# Editing a minibinder against a transketolase C-terminal domain

The target is a transketolase C-terminal domain-containing protein from Alteromonadaceae, possibly just one domain of it.

Target sequence: GVTPDEAMTALEIGKSRTCRETAKDKSESVAILNFGCLLPYALEAAEAIDATVIDMRFIKPLDGDAVLKAANEHSALITLEDGCIMGGAGSAVLEHLQQNGVLKAVKMLGLPDSFILQGTQQEMYKEHGLDAEGIIAAAKSLIG

Starting binder, 92 residues: GVSINIITDGDDETYMSVYSPEEDGLKVTPEYDEEKDVLIANIYVDDELEAEVEISKDPKHFVKGVKKIRKALEEVYERNDIPYDFNAASAN

The site centres on a target strand running from V102 to M108, with helical residues L94, Q98, S141 and L142 nearby. The binder's first strand pairs with it through backbone hydrogen bonds. Its second strand meets target L94 and Q98, while its first helix covers target L103 to A105 and reaches S141.

All structures and outcomes here are computed predictions, not measurements. Each step edits the current lead, the best binder so far.

## Step 1: V66I

V66I comes out ahead in the prediction and becomes the current lead. This helix position keeps touching target L103 and K104 but leaves A105. Binder N5 gains a hydrogen bond to target V102, and binder I7 reaches target V106, so the extra carbon may help seat the paired strands.

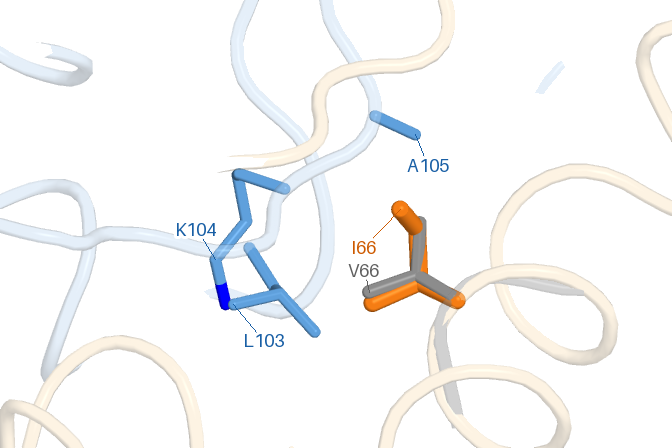
V66I, with the old side chain gray, the new one orange, and target L103, K104 and A105 blue. The close-ups each come from a single predicted structure, whose polar contacts are dashed; a bond that most other predictions lack is treated as absent in the text.

## Step 2: V63N

V63N falls far behind. Valine rests against target S75, whereas the asparagine variant cannot be placed reliably on the target. A polar amide may suit this helix face poorly.

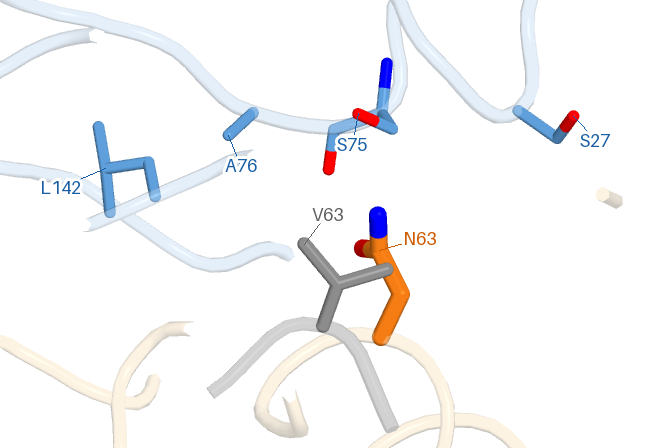
V63N beside target S27, S75, A76 and L142.

## Step 3: S3A

The prediction puts S3A behind. Alanine still touches target Q98 and G101 but lacks the hydroxyl that bonds to the backbone of target L97 and V102, probably the main cost. Binder I7 and Y19 also lose contact with target V106 and Q98, respectively.

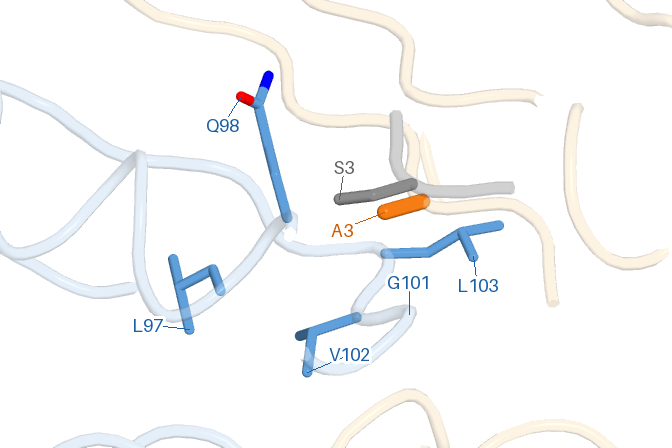
S3A near target L97, Q98, G101 and V102.

## Step 4: D9H/I66Y

Together, D9H/I66Y come out far behind, with no dependable binding arrangement. Binder D9 only grazes target I85, K107 and M108, while binder I66 lies against target L103 and K104. A tyrosine ring could crowd that spot, but the two effects cannot be separated.

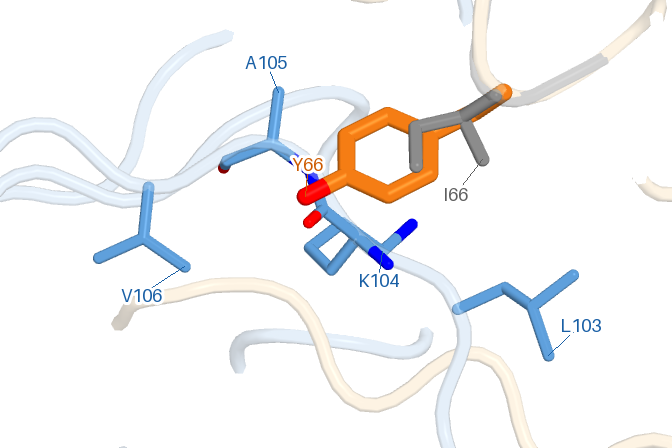
I66Y laid onto the earlier design's pose, with target L103 to V106.

## Step 5: I66L

I66L trails the current lead. Leucine keeps target L103 and K104 and adds A105, while binder F62 gains target L142 and binder A91 bonds to the backbone of target L103. These added contacts do not explain the setback; isoleucine's branching may simply fit better.

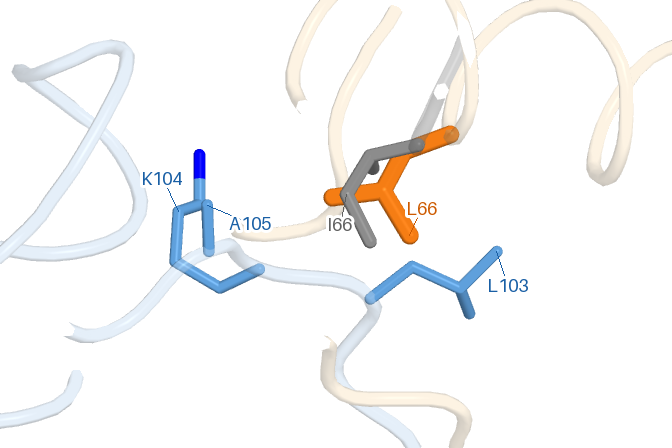
I66L against target L103, K104 and A105.

## Step 6: S17L/R70M

S17L/R70M lands far behind, leaving the binder's placement uncertain. Binder S17 touches target L94 and hydrogen-bonds to Q98, a bond leucine's side chain cannot make. Binder R70 only brushes target L103. The lost hydroxyl is a plausible cause, though neither edit is tested alone.

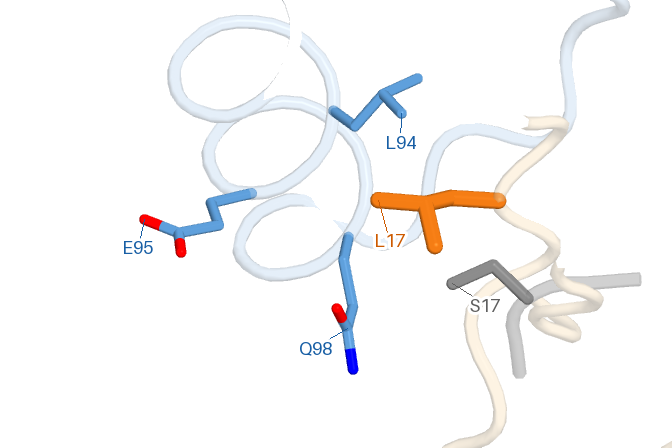
S17L facing target L94, E95 and Q98.

## Step 7: N5D

With N5D, the design comes out behind. Aspartate keeps the bond to target K104's backbone but loses the one to V102 and the contact with L94. Binder S17 also leaves target L94, and binder I7 leaves target V106. Asparagine's amide can donate a hydrogen bond, which a carboxylate cannot, and that probably matters here.

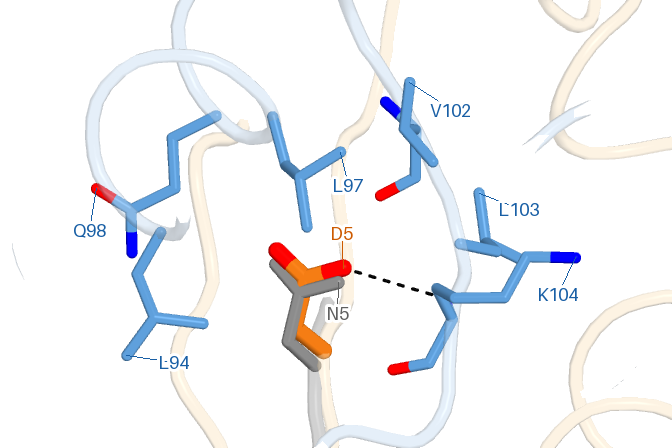
N5D among target L94, Q98, V102 and K104.

## Step 8: S3E

S3E drops far behind, and no convincing complex emerges. Glutamate is longer than serine and charged, so it probably cannot reproduce the close hydrogen bonds to the backbone of target L97 and V102.

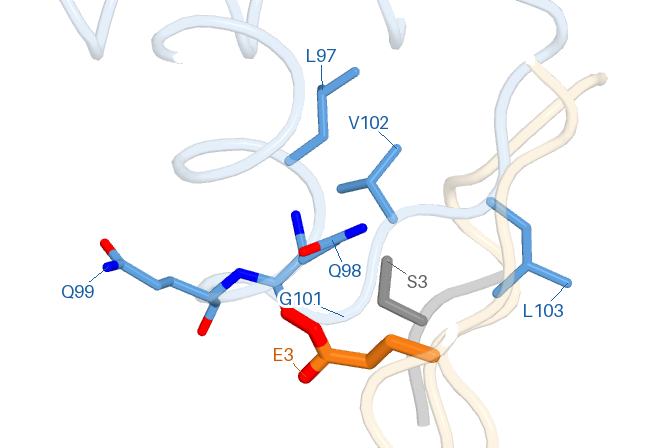
S3E beside target L97, Q98, G101 and V102.

## Step 9: S90T

S90T comes out about level and is not kept. In this loop, threonine retains contact with target L103 and adds V102 but gives up serine's bond to the L103 backbone. The gain and loss may cancel.

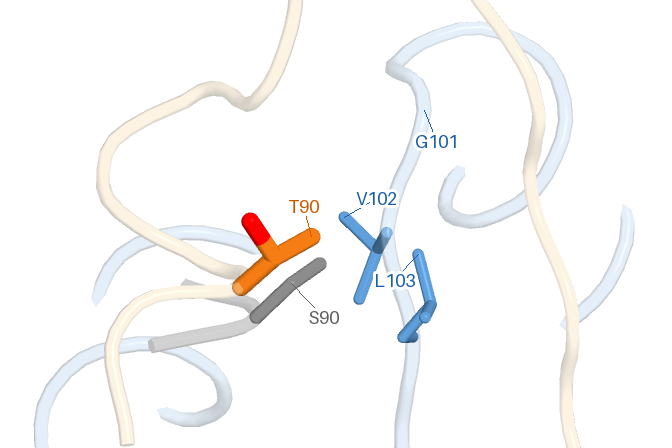
S90T with target G101, V102 and L103.

## Step 10: N87H

N87H ends up behind in the prediction. The loop asparagine's hydrogen bond to target N100's backbone gives way to histidine resting on target V102. Binder I4 and F62 gain target L103 and L142, respectively, apparently without making up for it.

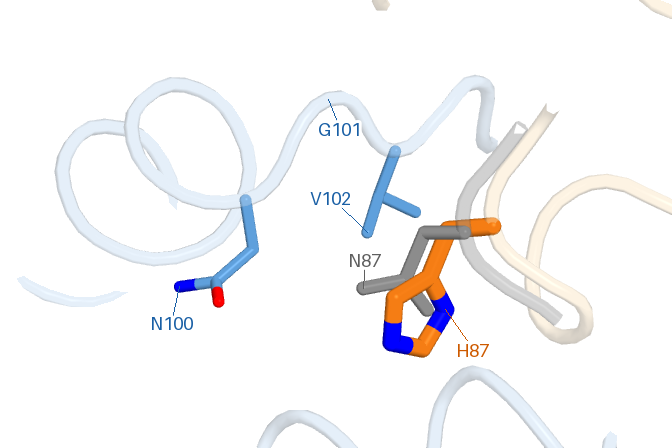
N87H near target N100, G101 and V102.

## Step 11: N92I

N92I roughly ties with the current lead, which stays. The binder's last residue trades target K26 for L103. That is a natural hydrophobic partner for isoleucine, but a chain end may be too mobile to benefit.

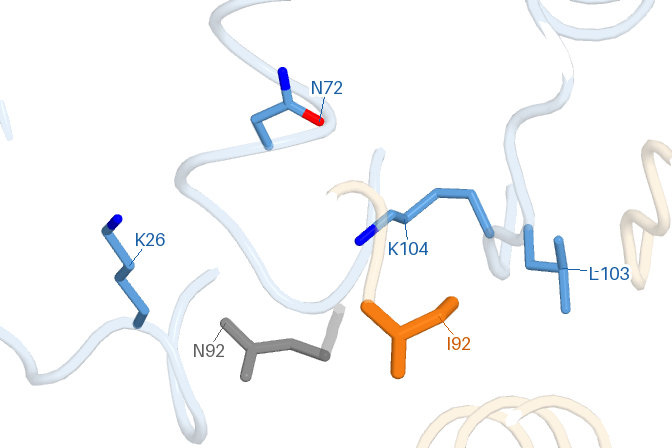
N92I with target K26, N72, L103 and K104.

## Step 12: S3I

S3I comes out far behind, without a trustworthy placement. Isoleucine removes the hydroxyl that bonds to target L97 and V102 and adds bulk. Since alanine costs less than isoleucine or glutamate, both size and hydrogen bonding seem to count.

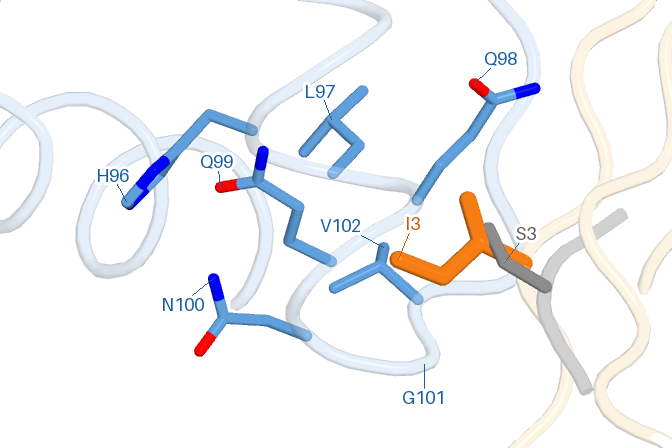
S3I laid onto the earlier design's pose, with target H96 to V102.

## Step 13: T8K/P59F

The prediction leaves T8K/P59F far behind and the complex unresolved. Binder T8 pairs with the backbone of target V106 and M108 and touches K107, while binder P59 meets target S141. Lysine might repel target K107, or phenylalanine might crowd the helix contact; either could be responsible.

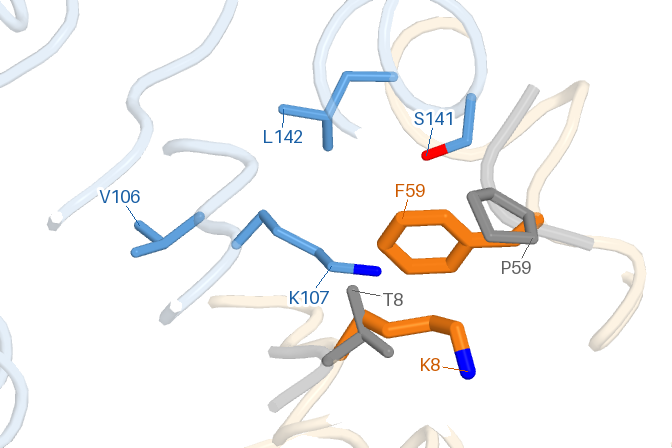
T8K/P59F with target V106, K107, S141 and L142.

## Step 14: G10A/S90N

G10A/S90N moves far ahead, and both edits join the current lead. Glycine's backbone bond to target M108 is replaced by alanine's contacts with target I85 and G110. Asparagine keeps serine's bond and contact with target L103, adds a bond to G101's backbone, and touches V102. The added methyl, the longer polar reach, or both may contribute.

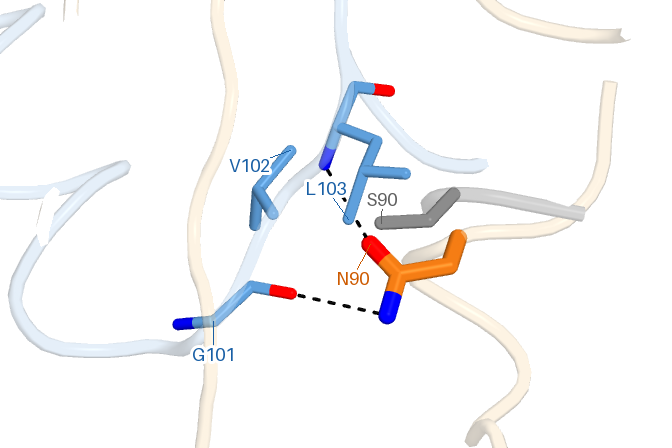
S90N alongside target G101, V102 and L103.

## Step 15: V63Q

V63Q falls behind. Glutamine still touches target S75 and now bonds to its backbone, but binder K60 loses its backbone bond to target S141. With both amides faring worse than valine, this position appears to prefer a compact nonpolar group.

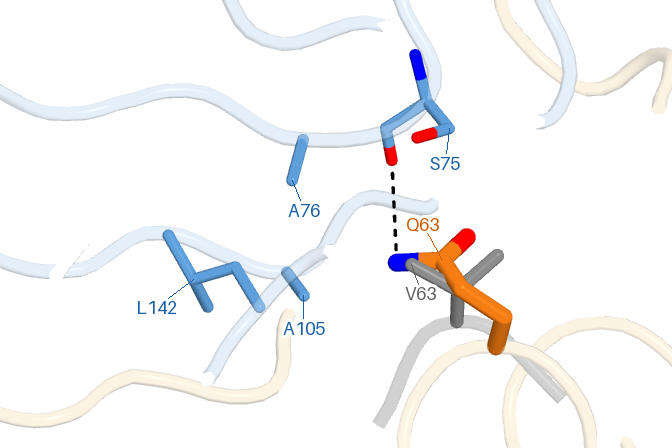
V63Q near target S75, A76, A105 and L142.

## Step 16: I6V/P59L

I6V/P59L comes out far behind. Valine preserves the backbone pairing with target K104 and V106, and leucine still meets target S141. Binder I7 loses target V106 and binder F62 loses target A105, but these modest changes neither explain so large a drop nor single out an edit.

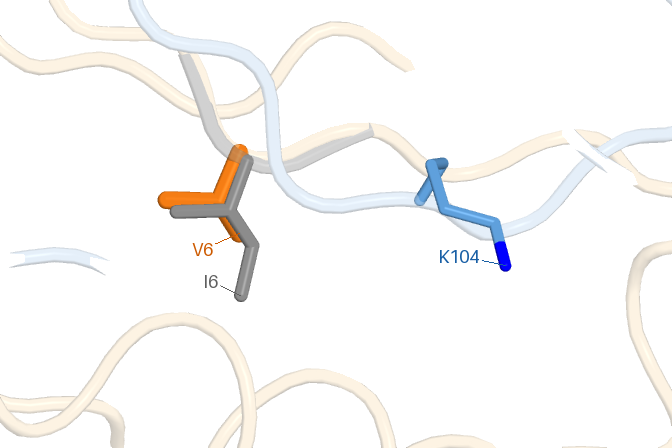
I6V beside target K104.

## Step 17: I6L

I6L pulls ahead in the prediction and is carried forward. Backbone pairing with target K104 and V106 is unchanged, while binder P59, F62 and N90 lose target S141, A105 and V102, respectively. The contacts do not account for the gain; leucine may fit better within the binder itself.

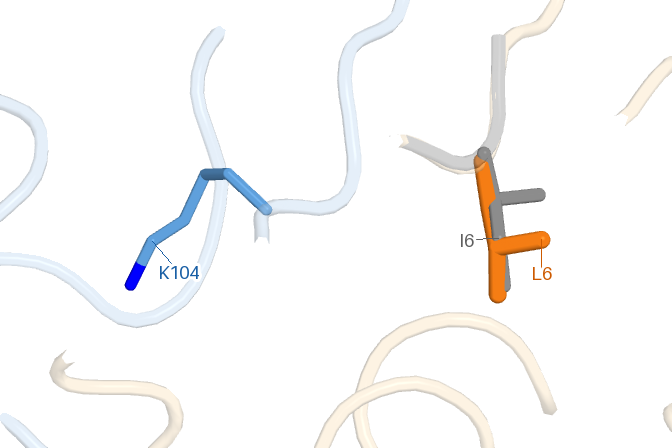
I6L beside target K104.

## Step 18: Y19H

Y19H comes out about even and is not adopted. Either ring on the second strand rests against target Q98, suggesting some tolerance there. Binder A89 gains target A71, and binder N90 gains target V102 and L103, without a clear benefit.

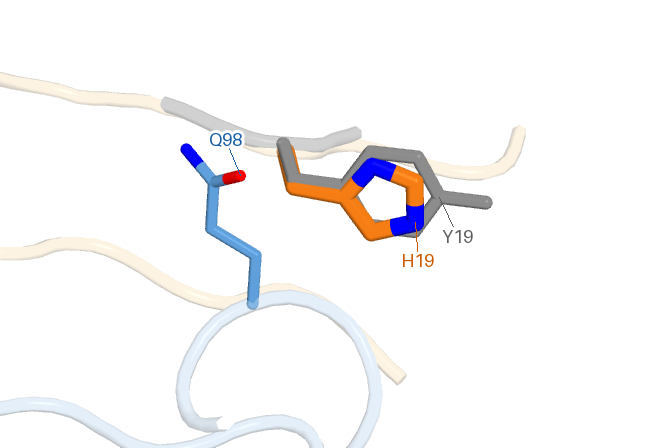
Y19H against target Q98.

## The resulting design

The best design carries I6L/G10A/V66I/S90N and comes out far ahead of the start, with a confidently predicted interface.

Final sequence: GVSINLITDADDETYMSVYSPEEDGLKVTPEYDEEKDVLIANIYVDDELEAEVEISKDPKHFVKGIKKIRKALEEVYERNDIPYDFNAANAN

In this model, binder A10 has the backbone bond to target M108, and binder D12 forms a salt bridge with target K107. Binder N90 now lies against target N72, so its earlier hydrogen bonds should be read cautiously.

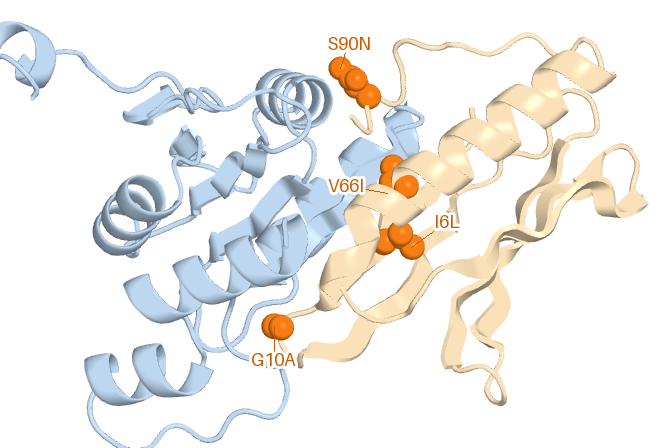
The final complex, with the target pale blue, the binder pale orange, and side chains that differ from the start as orange spheres.

## What this target wants from a binder

The predictions favor a binder strand paired along target V102 to M108, with hydrophobic binder I7 against target L94, V106 and M108. They favor small hydrogen-bond donors facing the target backbone: serine at binder position 3 and asparagine at 5. Binder S17 may serve similarly at target Q98.

On the binder helix, they prefer moderate nonpolar side chains: valine at 63 by target S75, and isoleucine at 66 over target L103 and K104. Leucine is favored at binder position 6, and alanine at 10 with asparagine at 90 is supported as a pair. Binder positions 19 and 92 each tolerate the replacement tried.

The predictions argue against bulk at binder position 3, acidic groups at 3 or 5, amides at 63, and histidine at 87. Tyrosine at 66, lysine at 8 and larger residues at 59 are suspect, though they appear only alongside other edits.